# Side-chain substitutions in a minibinder against a Streptomyces PadR family regulator

A binder at this site must cover exposed aromatic and aliphatic groups while satisfying the charged and polar groups beside them. The target, a PadR family transcriptional regulator from an unclassified Streptomyces, presents a helix bearing proline, tyrosine, histidine and glutamate next to strands rich in arginine.

Target sequence, possibly a single domain: MPGFQRGAVRLHILRHAAEKEIHGAWMTEELARHGYQISPGTLYPTLHRLETDGLLVSEQRVVDGRTRRVCKVTKARKQALTEDRRALKELAREVLGDDAP

Starting minibinder of 94 residues: MSEMERLRRRLLARVRRAVRRGVSREDAELVFFAAYYASDVDEPADYLAAVYRERGDERLAERLAREIRRRARRDAEDWGLDAFDVAVEVLRRR

The predicted pose of the binder on its target:
């Protein structure tokens, strides 16, 4: 399995987690919409590795009297992702001009 | 200590106990992931069923989902722990 595909899945998970709280079923569908077929047995271990690496944190909420659990990106990683995205956009603009996507 | 940290510690203790009782480490870790990362009470059953179905064990997948939904208390604060215990019992008997 190509390592760049694993890196792309990790980046997509972190990008969405930086924008909103995420949970497994939603993330599986979102990744599939972008062409990444992630198996059920891969998603939660991937979330676990990201949390162990300090990039995600799990939280528990009570919503309508029921316990819900979500993951979100840590503050420090969220800032780094924003900087990475900005740098990539500027590089694309330098190479492709104002028509860069 | 956060609520998720307490849950993690209790689940890890359960993983060690399950392995001592003959559940493979791989199975116990899958159940840990289901109990810890599921966002609501129904997801542990759904996740484990999907995993075992992907592995070609449809009957175990269906039994796990059925037993977790039937036996795990849905209004319990620690529904993940209940789901873990039920899943381990099913895995030990397969």
């Amino acid at each position: 399995m190509p390592g760049f595909q694993r890196g792309a899945v990790r980046l997509h998970i972190l990008r969405h987690a930086a924008e909103k709280e995420i949970h497994g079923a939603w993330m599986t569908e979102e990744l599939a919409r972008h062409g990444y077929q992630i198996s059920p047995g891969t998603l939660y271990p991937t979330l676990h590795r990201l949390e162990t690496d300090g990039l995600l944190v799990s939280e528990q909420r009570v919503v309508d009297g029921r316990t819900r659990r979500v993951c979100k990106v840590t503050k420090a990683r969220k800032q780094a992702l924003t900087e990475d995205r900005r740098a990539l956009k500027e590089l694309a603009r330098e190479v492709l001009g104002d028509d860069a996507p | 200590m956060s609520e998720m940290e307490r849950l993690r510690r209790r689940l890890l203790a359960r993983v060690r106990r399950a392995v001592r009782r003959g559940v493979s480490r791989e199975d116990a870790e899958l159940v840990f992931f289901a109990a810890y990362y599921a966002s609501d009470v129904d997801e542990p059953a759904d996740y484990l069923a999907a995993v075992y179905r992907e592995r070609g064990d449809e009957r175990l997948a269906e039994r796990l989902a059925r037993e977790i939904r039937r036996r795990a208390r849905r209004d319990a604060e620690d529904w993940g722990l209940d789901a873990f215990d039920v899943a381990v019992e099913v895995l030990r008997r397969r």

Initially, binder helix 2 lies against the target helix around Y44 and H48, helix 3 reaches target P40, and helices 1 and 5 meet the strands. Each variant is made from the running best, and substitutions always refer to the binder. All structures and binding effects are computed predictions rather than measurements.

## F33W

In helix 2, binder F33 rests against target Y44, P45 and H48. With tryptophan here, predicted binding is much weaker, and no reliable complex emerges. The double ring is probably too large for the space.

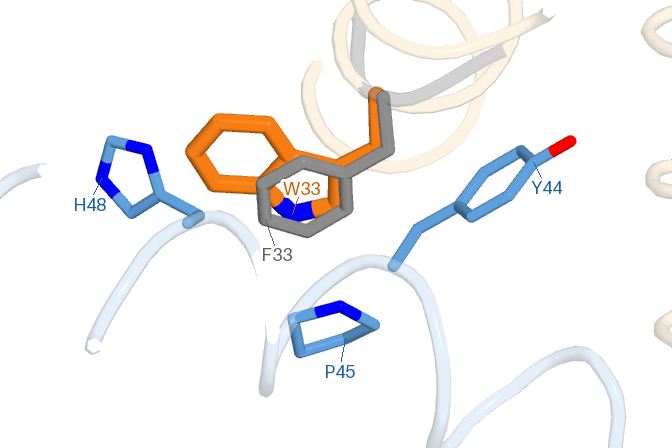
F33W beside target Y44, P45 and H48, with the old side chain gray, the new one orange and target residues blue. The close-ups each come from a single predicted structure, whose polar contacts are dashed; the text counts only contacts that most of the models share.

## E3N+P44A

Binder E3, in helix 1, hydrogen bonds to target Q60, while binder P44, in helix 3, has no stable target contact. Predicted binding is stronger, and this variant becomes the running best.

N3 only grazes target Q60, and A44 remains uninvolved. Elsewhere, binder A38 now meets target Y44, binder D40 forms a salt bridge with target R68, and the backbone of binder Y36 bonds to target R69, although binder Y47 leaves target P40. The binder may have settled differently, but neither substitution can be credited alone.

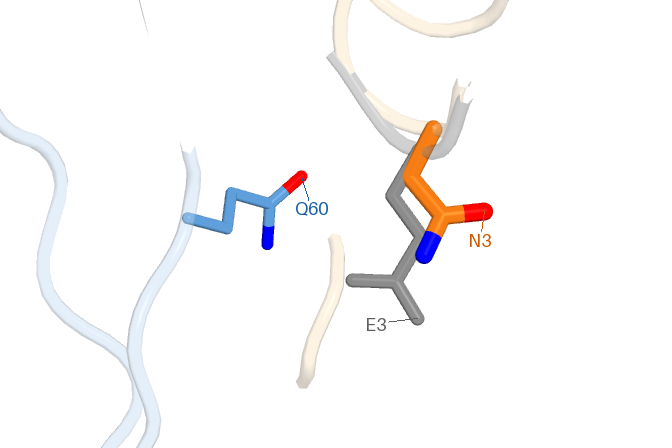
E3N beside target Q60.

## R8H+Y47K

Binder R8, in helix 1, brushes target H48, and binder Y47, in helix 3, covers target G41 and Y44. The pair of substitutions greatly weakens predicted binding and leaves the binder's placement uncertain. Exchanging an aromatic surface for a flexible cation may be responsible, though R8H could contribute.

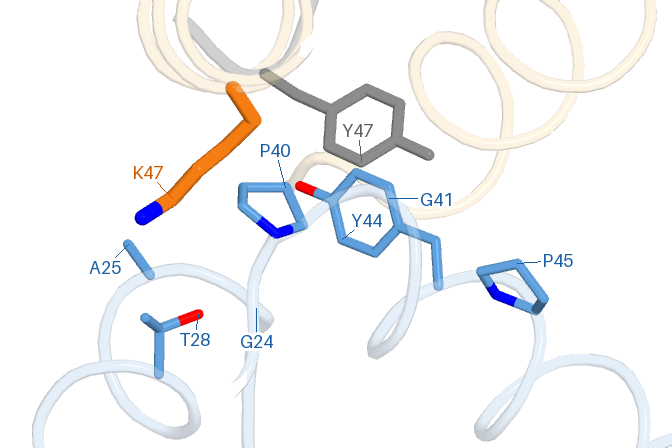
Y47K near target P40, G41, Y44 and P45.

## Y37S+V51W+E54Y+G80Y

Binder Y37, in helix 2, lies against target Y44, L47, H48 and C71 and hydrogen bonds to H48 and E51. Binder V51 and E54, in helix 3, touch target P40, and G80, in helix 5, skims target R69. Predicted binding is far weaker, with no dependable bound arrangement. Loss of the tyrosine is a plausible cause, confounded here by the added aromatic bulk.

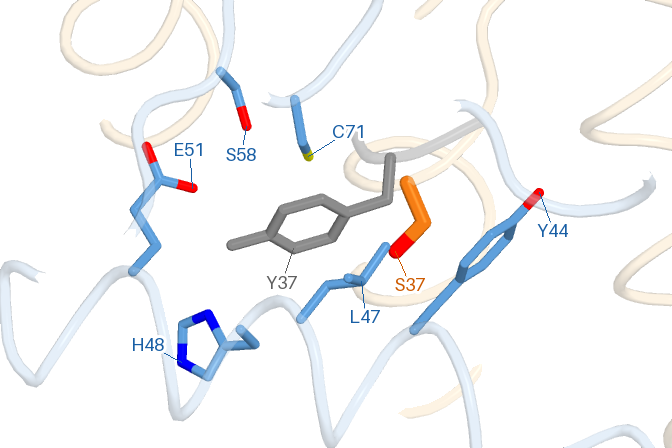
Y37S, overlaid on the earlier design's pose, among target Y44, L47, H48, E51 and C71.

## E43N

From helix 3, binder E43 hydrogen bonds to target Y44 and the backbone of target G24. Asparagine gives weaker predicted binding. It makes only glancing contact with target A25 and Y44, suggesting that the shorter, neutral side chain cannot sustain those bonds.

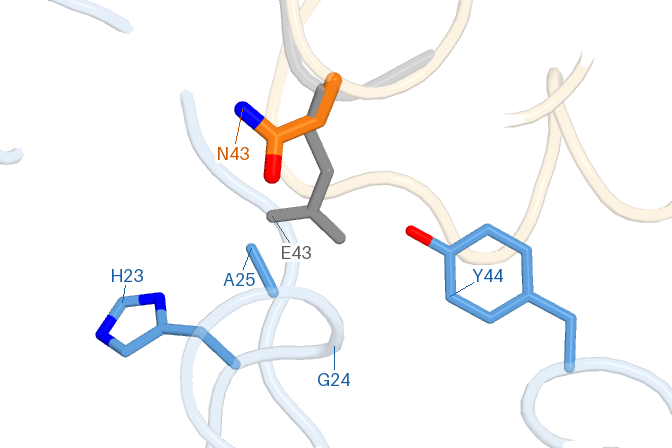
E43N beside target H23, G24, A25 and Y44.

## F33Y+E54I

Binder F33 contacts target Y44, P45 and H48, and binder E54 contacts target P40. Predicted binding is weaker for this variant. Both new residues keep the same partners, so the contacts do not explain the decline.

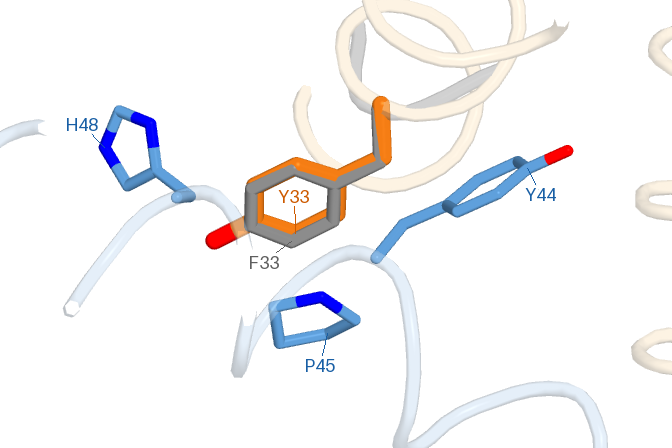
F33Y against target Y44, P45 and H48.

## Y36W+Y37F+S39R+D40W

At the end of helix 2, binder Y36 and Y37 both hydrogen bond to target E51. In the following loop, binder S39 pairs its backbone with that of target R69, and binder D40 forms a salt bridge to target R68. Predicted binding becomes much weaker, and the complex cannot be modelled confidently. Removing both hydroxyls and making the loop more positive near target arginines could each be costly.

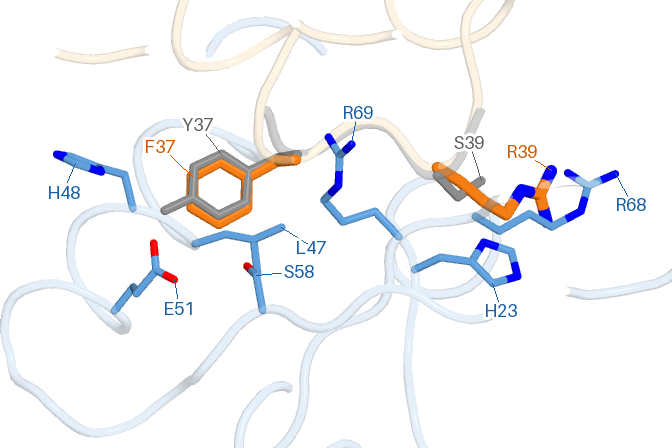
Y37F+S39R near target H23, H48, E51, R68 and R69.

## A35D+A76D

Binder A35, in helix 2, bonds through its backbone to target R69, while binder A76, in a loop, lightly touches target T67. The result is far weaker predicted binding, without a trustworthy geometry. Despite the nearby arginines, a carboxylate may be hard to accommodate at one or both positions.

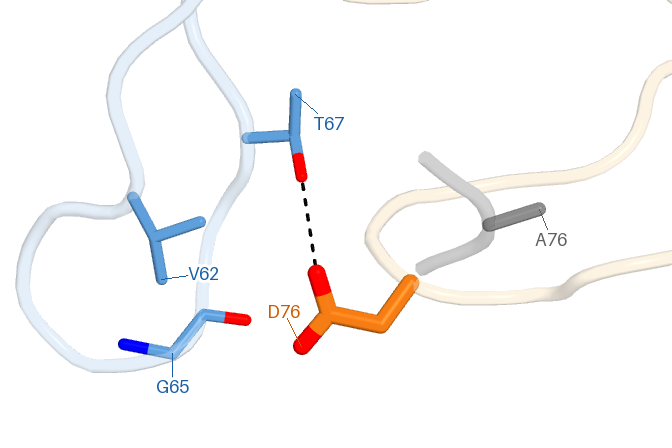
A76D near target V62, G65 and T67.

## A34L

Binder A34, in helix 2, makes marginal contact with target Y44. Leucine sharply weakens predicted binding, and no clear binding mode remains. The alanine probably occupies a tight space, where extra bulk disturbs either the interface or the binder's own fold.

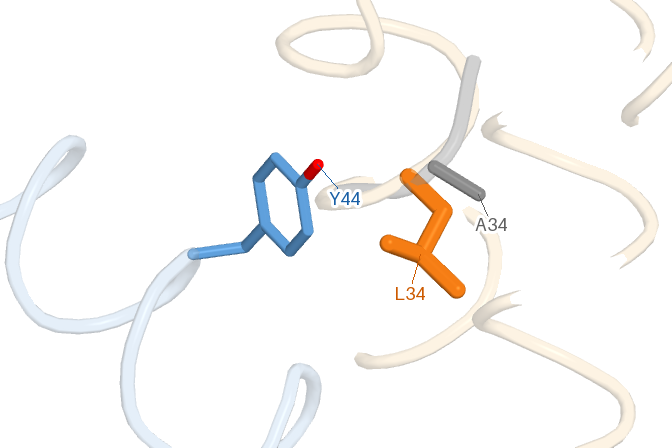
A34L beside target Y44.

## D75E

The binder's loop residue D75 just reaches target R66. Predicted binding is essentially unchanged with glutamate, which is not carried forward. E75 has no persistent target contact, consistent with a peripheral position, and binder E43 loses its bond to target G24 without evident cost.

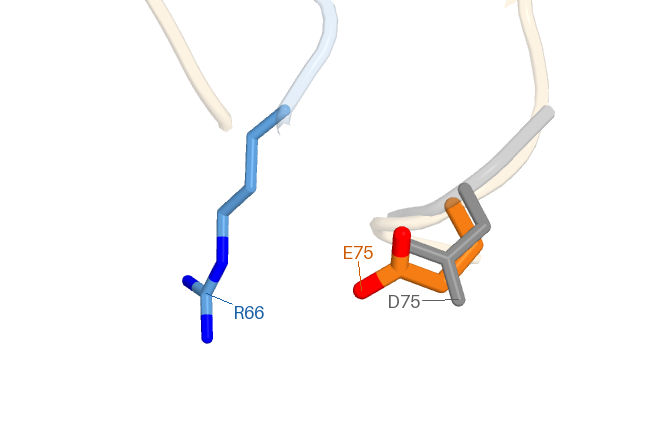
D75E near target R66.

## A38P

Immediately after helix 2, binder A38 sits against target Y44. Proline strengthens predicted binding and joins the running best.

P38 retains that contact and adds a backbone hydrogen bond to target R69. Binder R8 gains a salt bridge to target E51 and a hydrogen bond to target T52, and binder F32 meets target H48. Some contacts are lost, including the backbone pairing of binder S39 with target R69. Proline's ring restricts the backbone and may hold the loop in a shape that suits the site.

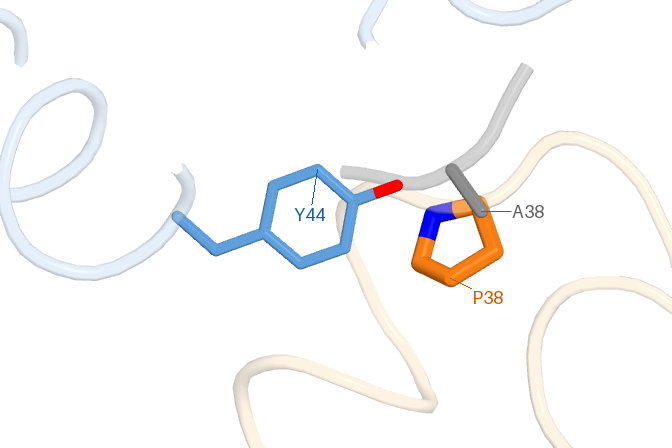
A38P against target Y44.

## M4R+L7M+F33Y+Y47F

In helix 1, binder M4 lies across target S58, E59, Q60 and R69, and binder L7 grazes that arginine. Binder F33 and Y47 both touch target Y44. Predicted binding is much weaker, and the new contacts cannot be assigned reliably. R4 might repel target R69, but F33Y also appeared in an earlier unfavorable variant, and the effects cannot be separated.

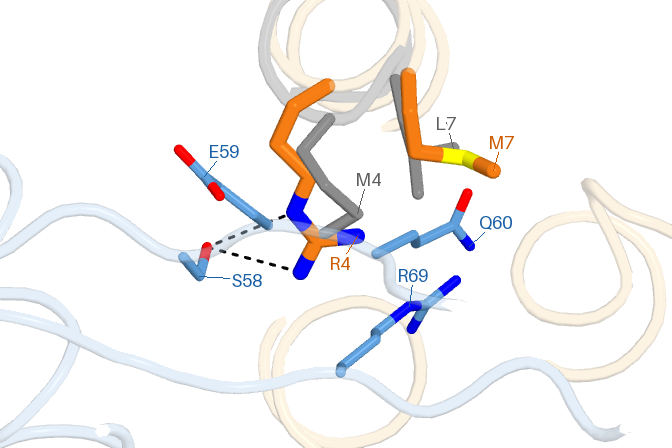
M4R+L7M beside target S58, E59, Q60 and R69.

## R8Q

Binder R8 now forms a salt bridge with target E51 and hydrogen bonds to target T52. Glutamine leaves predicted binding about the same, so the running best keeps arginine. Q8 merely brushes target H48 and E51, suggesting that the arginine's bonds add little, perhaps because water competes for them.

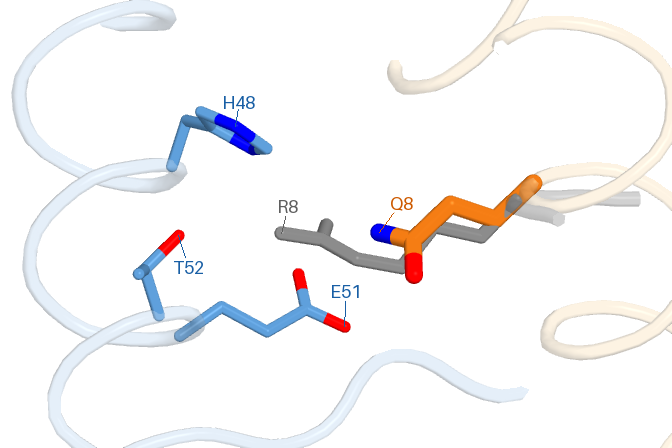
R8Q near target H48, E51 and T52.

## P38L

Binder P38 touches target Y44 and bonds through its backbone to target R69. With leucine, predicted binding is weaker. Both interactions survive, while contact with target P40 passes from binder A50 to Y47. The cost may therefore lie in greater loop flexibility.

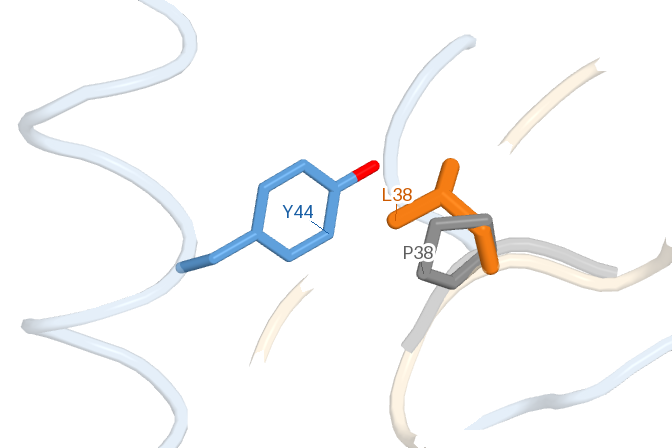
P38L against target Y44.

## Y36W+S39P+D40N+Y47W

Binder Y36 engages target E51, S58 and R69, and binder S39 meets target R68 and R69. Binder D40 now pairs with target R66, while binder Y47 rests on target Y44. Together the substitutions weaken predicted binding.

W36 hydrogen bonds to target E51 and S58, P39 to the backbone of target R69, and W47 to the backbone of target P40, but N40 has no lasting partner. Losing the salt bridge, along with the contact between binder F32 and target H48, may outweigh the new bonds.

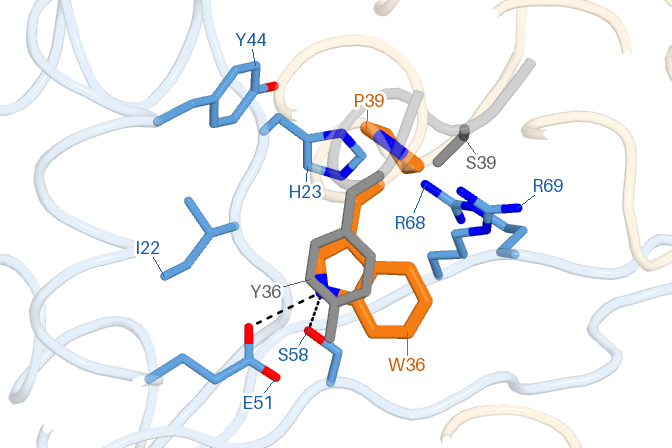
Y36W+S39P near target H23, E51, S58, R68 and R69.

## R8Q+S24P+V31A+F33I

Binder R8 bonds to target E51 and T52, and binder F33 covers target Y44, P45 and H48. Binder S24, in a loop, and V31, in helix 2, lack stable target contacts. Predicted binding is stronger, and all four substitutions enter the running best.

I33 keeps the phenylalanine's partners, Q8 scarcely reaches target E51, and P24 and A31 stay off the interface. Binder Y37 gains packing against target E51, binder E43 bonds to target Y44, and binder Y47 returns to target P40. The smaller isoleucine may let the helices seat better. R8Q was neutral alone, but indirect effects of S24P or V31A remain possible.

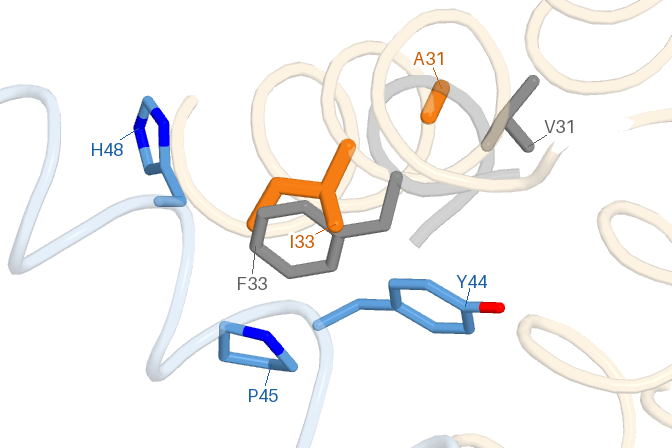
V31A+F33I with target Y44, P45 and H48.

## Y37S

Binder Y37 nestles among target Y44, L47, H48, E51 and C71, hydrogen bonding to the histidine and glutamate. Serine alone makes predicted binding far weaker. S37 touches only target Y44, apparently being too short to fill the space or carry its hydroxyl to those polar partners.

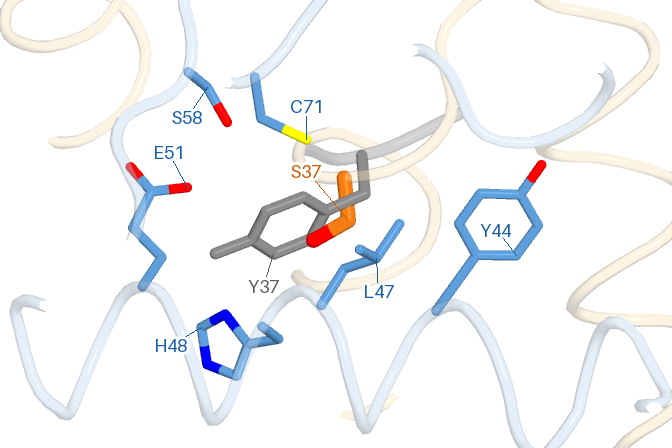
Y37S among target Y44, L47, H48, E51 and C71.

## G80A+R93G

In helix 5, binder G80 skims target R69, and binder R93 has no regular target partner. Weaker predicted binding follows. Contacts at both positions are unchanged, although binder Y37 loses its packing against target E51. The cause is unclear and may be indirect, such as glycine destabilizing the helix end.

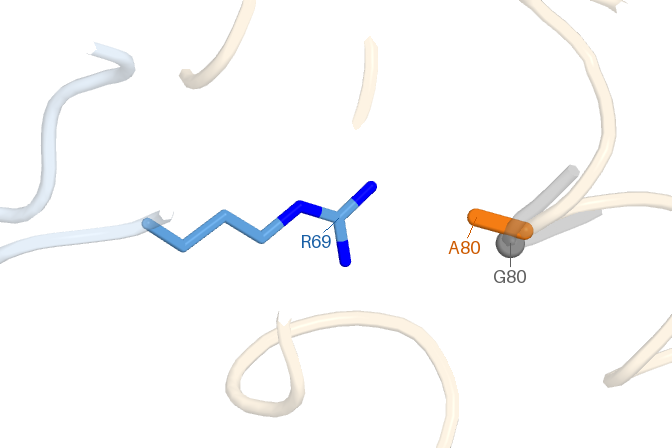
G80A near target R69.

## P38K

Binder P38 still lies on target Y44, with its backbone bonded to target R69. Predicted binding is much weaker with lysine, and the binder finds no well-defined placement. Like leucine, lysine removes the backbone constraint, and its charge near the target arginines may explain the larger penalty.

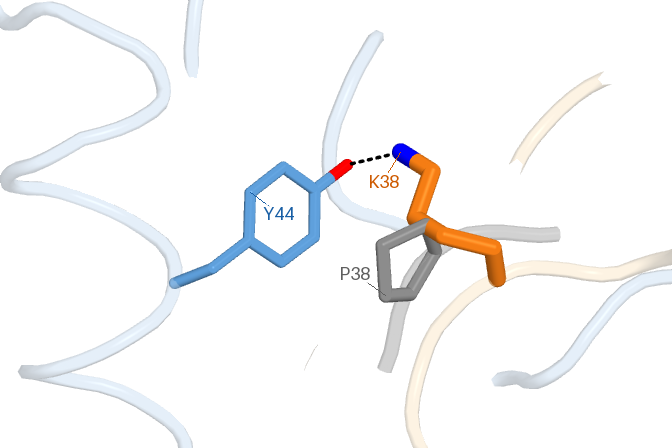
P38K beside target Y44.

## E3N+R8Q+S24P+V31A+F33I+A38P+P44A

The best design overall combines E3N+P44A, A38P and R8Q+S24P+V31A+F33I. Its predicted binding is much stronger than that of the starting design, and its interface is modelled with confidence.

Final sequence: MSNMERLQRRLLARVRRAVRRGVPREDAELAFIAAYYPSDVDEAADYLAAVYRERGDERLAERLAREIRRRARRDAEDWGLDAFDVAVEVLRRR

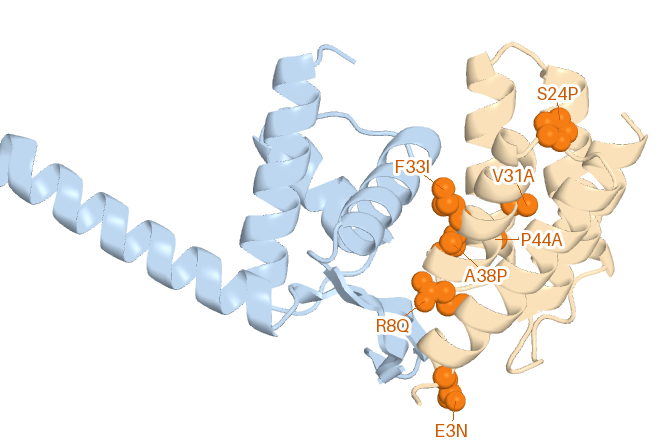
The final complex, with the target pale blue, the binder pale orange and side chains that differ from the start as orange spheres.

## What the predictions favor

The predictions favor a tyrosine at binder position 37, with its ring among target Y44, L47, H48 and C71 and its hydroxyl within reach of target E51. Around it, they prefer a small residue at 34, proline at 38, and glutamate at 43, which in the final design bonds to target Y44 and R68. A moderately sized hydrophobic residue appears to suit position 33, although isoleucine was tested only alongside other substitutions.

The rest of the modelled interface places binder Y47 over target P40 and Y44, binder F32 on target H48, binder Y36 by target E51, and binder M4 and W79 against the strands. Binder positions 35, 36, 38 and 39 hydrogen bond to target R69, largely through backbone atoms, so the shape of this segment probably matters. None of these contacts was tested in isolation.

The predictions argue against extra bulk at binder positions 33 and 34, shortening at 37 or 43, and leucine or especially lysine at 38. Combined variants also suggest caution with new charges at 4, 35, 39, 47 and 76. Positions 8 and 75 tolerate the polar substitutions tried singly, so a close fit around target Y44 appears to deserve priority over polar contacts at the edge of the interface.